Reading a minibinder interface on a cupin domain

The surface this binder covers is made of strands and their neighbouring loops, with aromatic and aliphatic side chains set among histidines and charged groups. It belongs to a cupin type-2 domain-containing protein from Myxococcia. The binder is a helical miniprotein of 86 residues. All structures and binding effects here are computed, not measured, and may be mistaken.

Target sequence: MGRAIIMHIDEAPWVRGGPKNEADYPDGGGQLVGDLEKGPWVHVNWLPGGLTAPAHSHDHDEVIYVLEGGFSMGRRKCGPGTVVYLEANTRYGFEVWPEGVRFLNIRQGLARYAEVGKEARNPYEDD

Starting binder: MPRPKTPLEQKGDRALRIARRVVEERGGSISLDDAKALLRKVAAKMGFTPAVTDPVFRQYVEYIGKELITPDEAEDAVKNVYYQFI

Folding the sequences together gives this model.
Amino acid sequence: MGRAIIMHIDEAPWVRGGPKNEADYPDGGGQLVGDLEKGPWVHVNWLPGGLTAPAHSHDHDEVIYVLEGGFSMGRRKCGPGTVVYLEANTRYGFEVWPEGVRFLNIRQGLARYAEVGKEARNPYEDD
Amino acid sequence: MPRPKTPLEQKGDRALRIARRVVEERGGSISLDDAKALLRKVAAKMGFTPAVTDPVFRQYVEYIGKELITPDEAEDAVKNVYYQFI
């Protein structure tokens, strides 16, 4: 039997770090809506300024909606209102702007990580 | 010129080194229970809670289908936690 989960994001539990406050939570934070094992994966995350994610991929489609601040994907500047849609197994990386970024992230479920450029096998595709 | 790493990135690098070293020092493999505890400990330094680390580890263990965790697999588990939120 299904159900609806309706909440303001301020009510959602913190599963990493805490509210945007670099003195208390210098490494950012993430709030989760729903059941991360059943999907969809729905969370609001914020990251400190200057953080770089090297090129990597996930085994699920992913939607990112930028709420505050931003990040750059290559030469593309992604500020508030930007929608990023990534098909599964698409490699991407980003650099967080100096003011940080806060974004909504939606995936089909927990994703497995694969790092680009290491010649490592992607275990999700091996067999 | 490479830019300086943020504190979170530095913590991530350290978590990878610790995870590998612990397994290597224990003869190259550790039990699932010990690996779960190790993952919880190193991931907590980056602000993650068991609400994230436990499900990620469970899926990872189901994927590899093993009862013992190697150094490479310990690092992979750390990466899988870190990049859920990146």

The binder's first helix lies against target Asp27 and Leu51. Its loop at positions 47 to 49 runs along target Val15, Arg16 and Gly17, and its third helix meets target Leu36, Glu37, Leu110 and Arg112. Its fourth helix and tail reach past target Tyr113 to Trp41, His43, Asn45 and Phe94. Each variant is made from, and compared with, the best design so far, called the template. Edits always refer to binder residues.

With Arg3Lys + Leu8Ile + Phe48Trp installed, the design is predicted to be an inferior binder. Lys3 trades a hydrogen bond to target Thr52 for a salt bridge with Glu95. Ile8 still touches target Asp27 and Leu51 but loses its backbone hydrogen bond to Asp27. Trp48 stays against target Arg16, while binder Gly47 loses its backbone bond to target Gly17. These conservative edits may cost binding by nudging the backbone, and the template is unchanged.

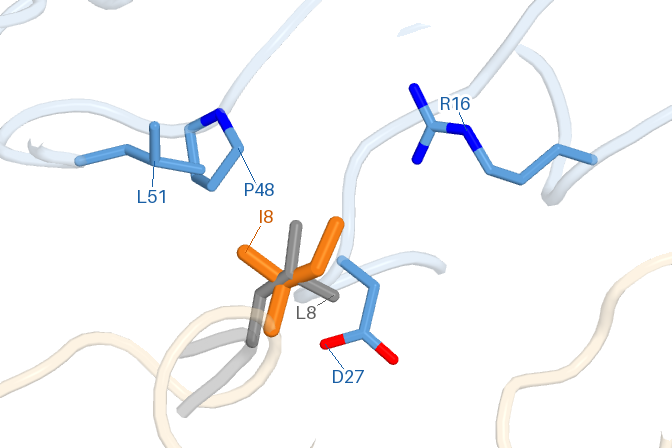
Leu8Ile is shown with the old side chain in gray, the new one in orange, and target Arg16, Asp27, Pro48 and Leu51 in blue. The close-ups each come from a single predicted structure, whose polar contacts are dashed; the text follows the consensus of the predictions, so the two can differ.

By the calculation, Ala51Leu + Tyr83Leu + Phe85Ser appears to compromise binding. Leu51 touches target Val15 as alanine does, and Leu83 keeps target His56 but loses Tyr113 and the backbone bond to His58. Binder Phe85 fills a site formed by target Val15, Arg16, Gly30, Trp41, His43 and Asn45, whereas serine retains only Arg16 and a backbone bond to Asn45. Emptying that site is a plausible cause of the loss.

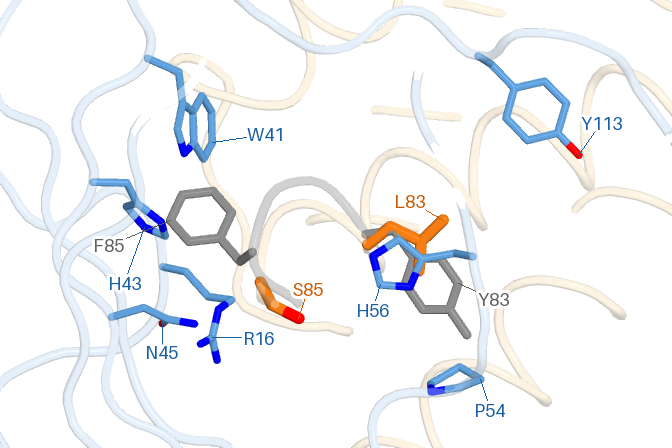
Phe85Ser and Tyr83Leu are shown with target Trp41, His43, Asn45, His56 and Tyr113.

Predicted affinity after Leu8Arg + Glu9Lys + Phe85His stands below that of the template. Arg8 leaves target Asp27 and Leu51 for Glu22, Pro26 and Pro48, and Lys9 loses the glutamate's hydrogen bond to the backbone of target Thr52. His85 keeps only what serine keeps, which suggests that a smaller, polar ring is a poor substitute for phenylalanine.

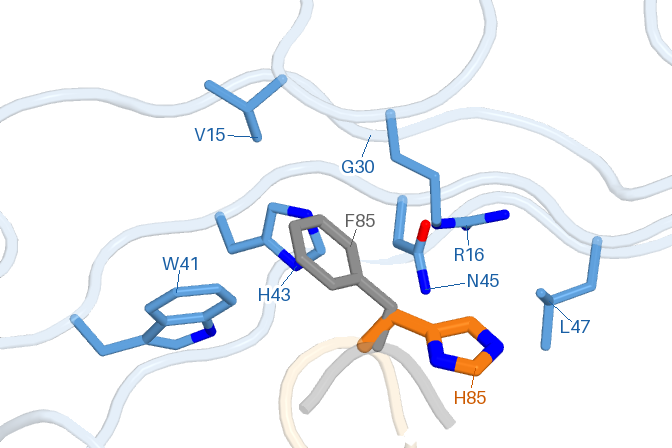
Phe85His is shown with target Val15, Arg16, Trp41, His43 and Asn45.

For the Leu8Ile + Ile86Ala variant, the predicted strength of binding shrinks. In the template, binder Ile86 rests against target Leu47, Leu51, Ala53 and Phe94, a hydrophobic patch that alanine would probably cover poorly. The variant cannot be placed reliably on the target, so its contacts cannot confirm this.

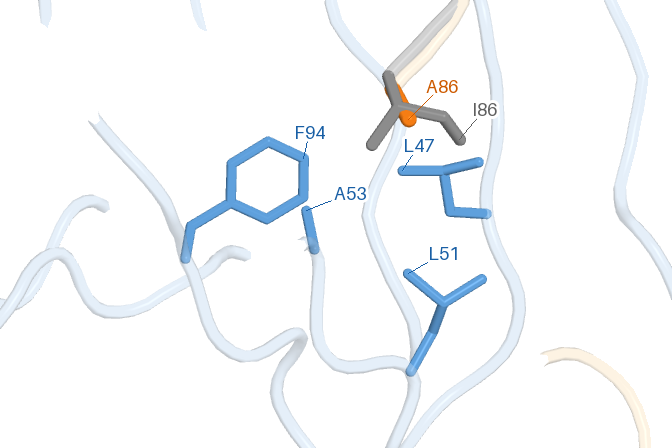
Ile86Ala is shown with target Leu47, Leu51, Ala53 and Phe94.

Were the binder to take on Phe48Leu + Phe85Lys, the expected result would be a large loss of binding. No dependable arrangement of the complex emerges. Judging from the template, the edits remove the ring against target Arg16 and bring a charge to the largely nonpolar site beside target Trp41, and either could hurt.

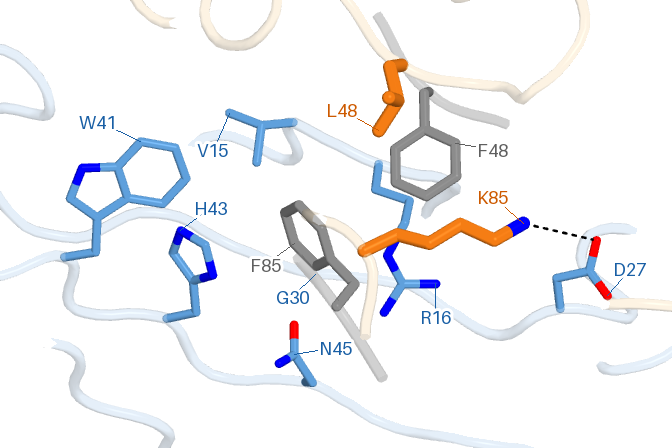
Phe85Lys and Phe48Leu are shown with target Val15, Arg16, Trp41 and His43.

In this binder, Leu8Ile + Lys11Glu + Gly47Ala sharply reduces predicted binding. The modelled placement is again uncertain. Binder Lys11 forms a salt bridge with target Asp27, which glutamate would be expected to repel. Alanine may also restrict the loop shape that lets binder Gly47 bond to target Gly17.

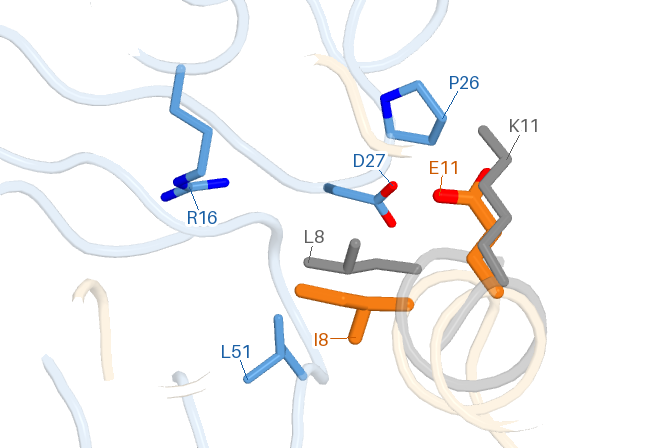
Leu8Ile and Lys11Glu are shown with target Arg16, Pro26, Asp27 and Leu51.

With Gln84Ala installed, the design is predicted to be a roughly equivalent binder. The glutamine side chain touches target Trp41 and hydrogen-bonds to Arg107 and the Ala111 backbone. Alanine keeps only a backbone bond to target Arg107, but binder Ile86 gains backbone bonds to target Tyr92 and Arg107, perhaps compensating. A well-connected side chain can thus be dispensable. The template keeps Gln84.

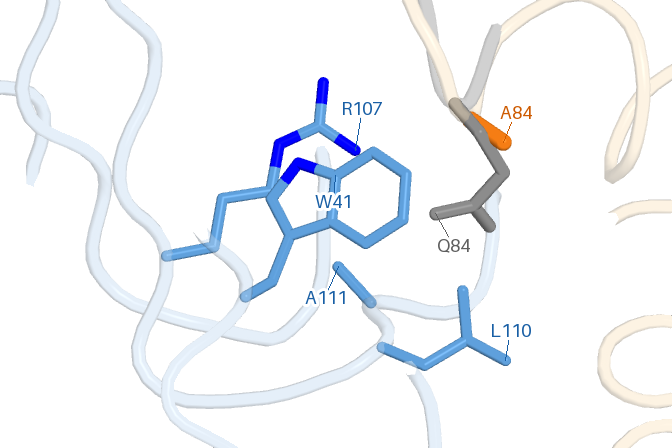
Gln84Ala is shown with target Trp41, Arg107, Leu110 and Ala111.

In the prediction, Lys11Asn appears to be about neutral. A hydrogen bond replaces the salt bridge to target Asp27, and binder Pro7 gains contact with target Pro26. An uncharged polar partner for that aspartate seems sufficient. The edit is not carried forward.

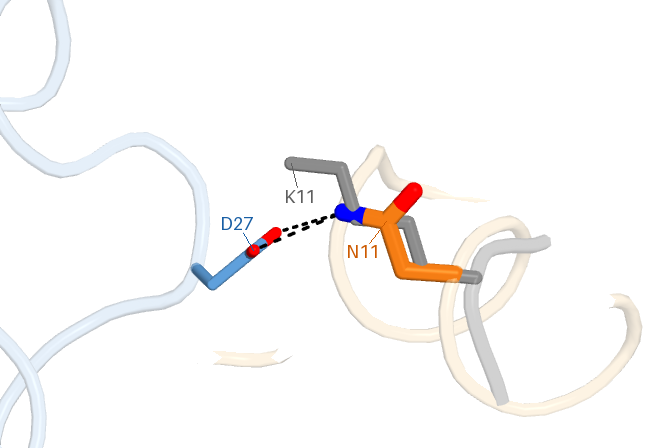
Lys11Asn is shown with target Asp27.

Computed affinity after Gln59His + Asn80Gln stands above that of the template. His59 lies against target Leu110, and Gln80 touches target Tyr113 and bonds to its backbone, just as the old residues do. A flat ring or a longer amide might fit more comfortably, but the contacts do not explain the gain. This variant becomes the template.

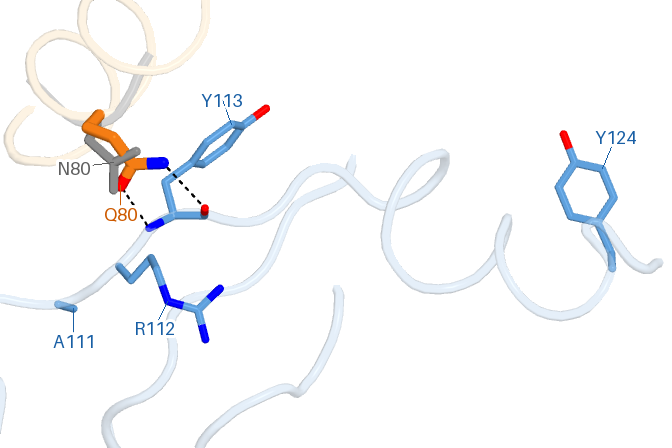
Asn80Gln is shown with target Ala111, Arg112, Tyr113 and Tyr124.

For the Arg3Ser + Leu8Lys variant, modelled binding weakens. Arg3 touches target Thr52 and Leu8 touches target Asp27 and Leu51, but neither replacement holds a lasting contact. Binder Thr6 and Glu9 also come away from target Leu51. Although lysine could in principle pair with the aspartate, leucine's nonpolar bulk seems more useful for seating this helix.

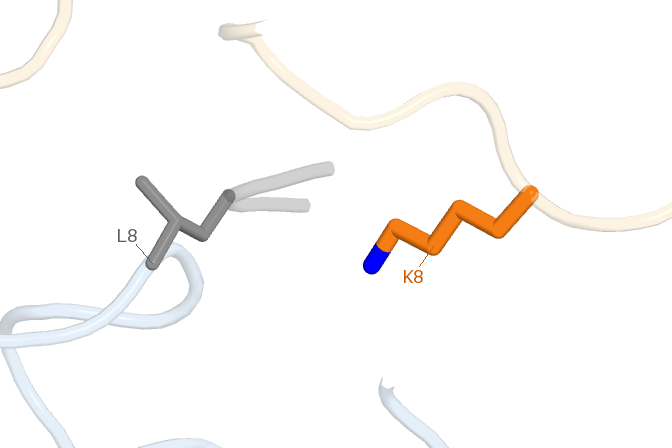
Leu8Lys is shown with the old binder laid onto the new pose and no target residue near enough to draw.

Were the binder to adopt Tyr83Leu + Phe85Ile, the predicted result would be a loss of binding. Leu83 keeps target Tyr113 but gives up Pro54 and the backbone bond to His58. Ile85 keeps its backbone bond to target Asn45 and none of the ring's packing. Hydrophobicity alone therefore seems insufficient at position 85, where size and flatness probably matter too.

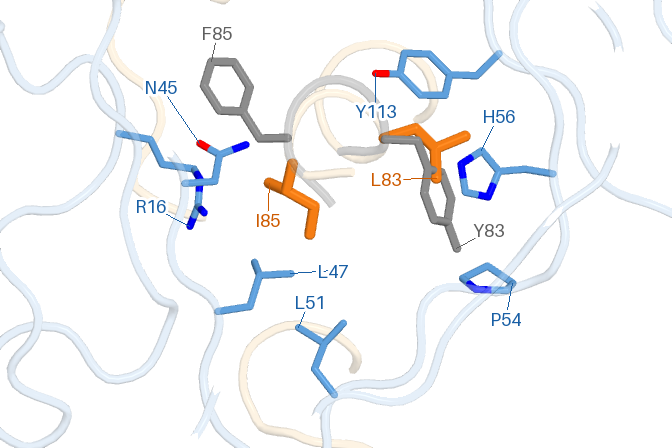
Phe85Ile and Tyr83Leu are shown with target Arg16, Asn45, Pro54, His56 and Tyr113.

In this binder, Phe48Asp + Thr49Ser + Asp76Glu greatly reduces computed binding. There is no trustworthy structure to inspect. In the template, binder Asp76 has no stable partner on the target, while Phe48 and Thr49 lie against target Arg16 and Val15. The loop edits, which both remove nonpolar surface, are the likelier causes.

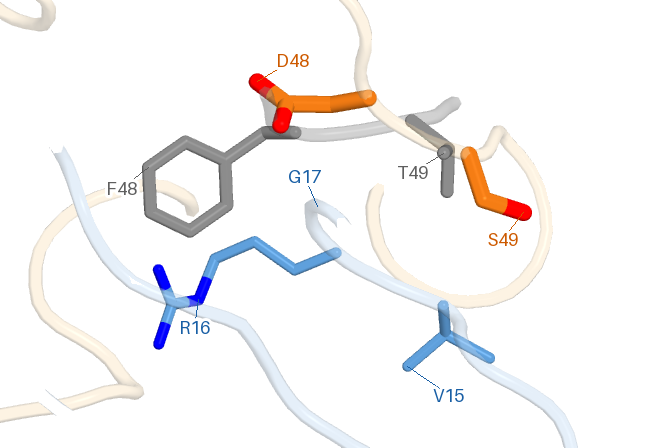
Thr49Ser and Phe48Asp are shown with target Val15, Arg16 and Gly17.

With Pro7Arg + Thr49Val + Tyr63Phe installed, the design is predicted to be a superior binder. Arg7, like the proline, only grazes target Asp27. Val49 loses the threonine hydroxyl's hydrogen bond but keeps its backbone pairing and packing with target Val15. Phe63 likewise loses a hydrogen bond to target Arg112 while staying against it. Binder Val52 and Phe85 gain contact with target Leu36, though Phe85 leaves target Val15 and Gly30. Hydroxyls pay a price for leaving water, so removing them may help, but no edit can be credited alone. All three enter the template.

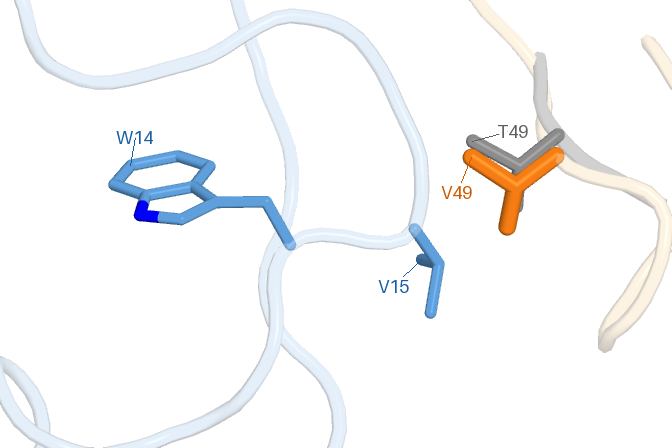
Thr49Val is shown with target Trp14 and Val15.

As modelled, Leu8Lys + Pro55Leu + Asp76Asn appears to compromise binding severely. The binder shifts on the target. Lys8 again finds no lasting partner, and binder Thr6 and Glu9 lose their packing against target Leu51, which binder Gln10 now touches. Leu55 keeps target Leu36 but exchanges Glu37 for Leu110, while position 76 remains unengaged. The bulkier residue at 55 may compound the loss of Leu8.

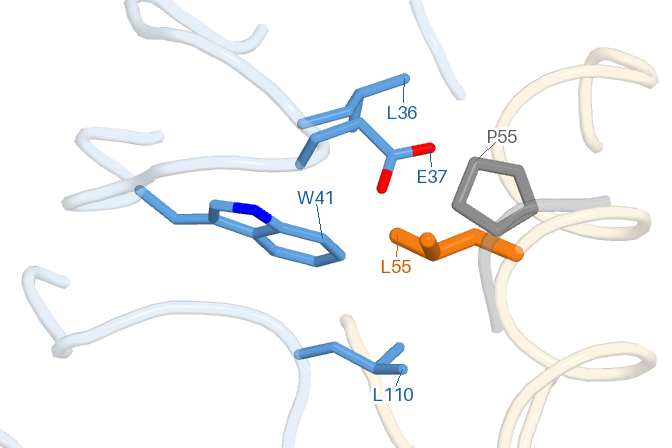
Pro55Leu is shown with target Leu36, Glu37, Trp41 and Leu110.

Predicted affinity after Phe48Gln stands far below that of the template. Phenylalanine lies against target Arg16, whereas glutamine only brushes Val15 and Arg16, and contacts around the binder's first helix loosen too. This single edit isolates the importance of Phe48. An aromatic face suits arginine's flat, charged end, though the earlier tryptophan variant cautions that a larger ring may not serve.

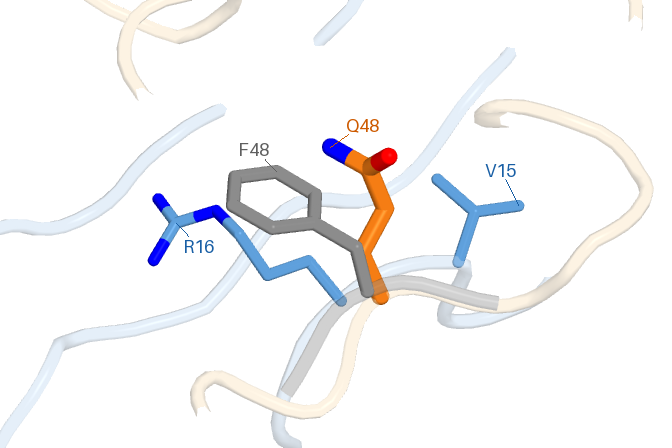
Phe48Gln is shown with target Val15 and Arg16.

For the Tyr83Gly variant, the predicted strength of binding grows. Glycine gives up the ring's contacts with target Pro54 and Tyr113 but preserves the backbone bond to His58. Binder Tyr82 now meets target Tyr113, and binder Gln84 regains target Trp41 while losing its side-chain bond to Arg107. Removing the ring may let the end of the helix settle differently. Both Leu83 variants lack the His58 bond, but they also change Phe85, which clouds the comparison. Gly83 joins the template.

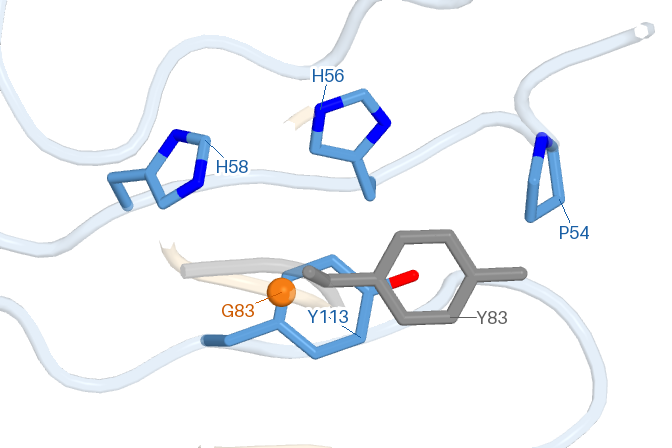
Tyr83Gly is shown with target Pro54, His56, His58 and Tyr113.

The best design overall carries Pro7Arg + Thr49Val + Gln59His + Tyr63Phe + Asn80Gln + Tyr83Gly. It is predicted to bind far better than the starting binder, and its interface is modelled with confidence.

Final binder: MPRPKTRLEQKGDRALRIARRVVEERGGSISLDDAKALLRKVAAKMGFVPAVTDPVFRHYVEFIGKELITPDEAEDAVKQVYGQFI

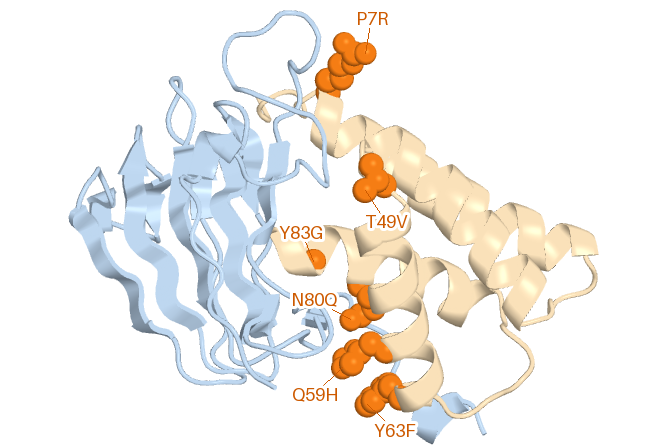
The final complex is shown with the target in pale blue, the binder in pale orange, and side chains that differ from the start as orange spheres.

The predictions favor a binder built around two phenylalanines: Phe48 against target Arg16, and Phe85 against target Val15, Trp41, His43 and Asn45. Every variant replacing either fares worse, although only position 48 is tested alone. They also favor keeping binder Leu8 against target Leu51 and a bulky aliphatic residue at 86 against target Ala53 and Phe94, both on the evidence of combined edits.

Around these anchors, target Asp27 is best met by positive or neutral polar side chains, and binder Arg7 and Lys11 both form salt bridges with it in the final model. The favored loop keeps Gly47 and Val49 paired with the target backbone. Binder His59, Phe63 and Gln80, each adopted alongside other edits, cover the target stretch from Leu110 to Tyr113. At binder positions 83 and 84, backbone hydrogen bonds seem to matter more than side chains, with glycine favored at 83 and alanine tolerated at 84. The changes the predictions discourage are replacing either anchoring phenylalanine, putting a positive charge at position 8, trimming position 86, and facing target Asp27 with another acid.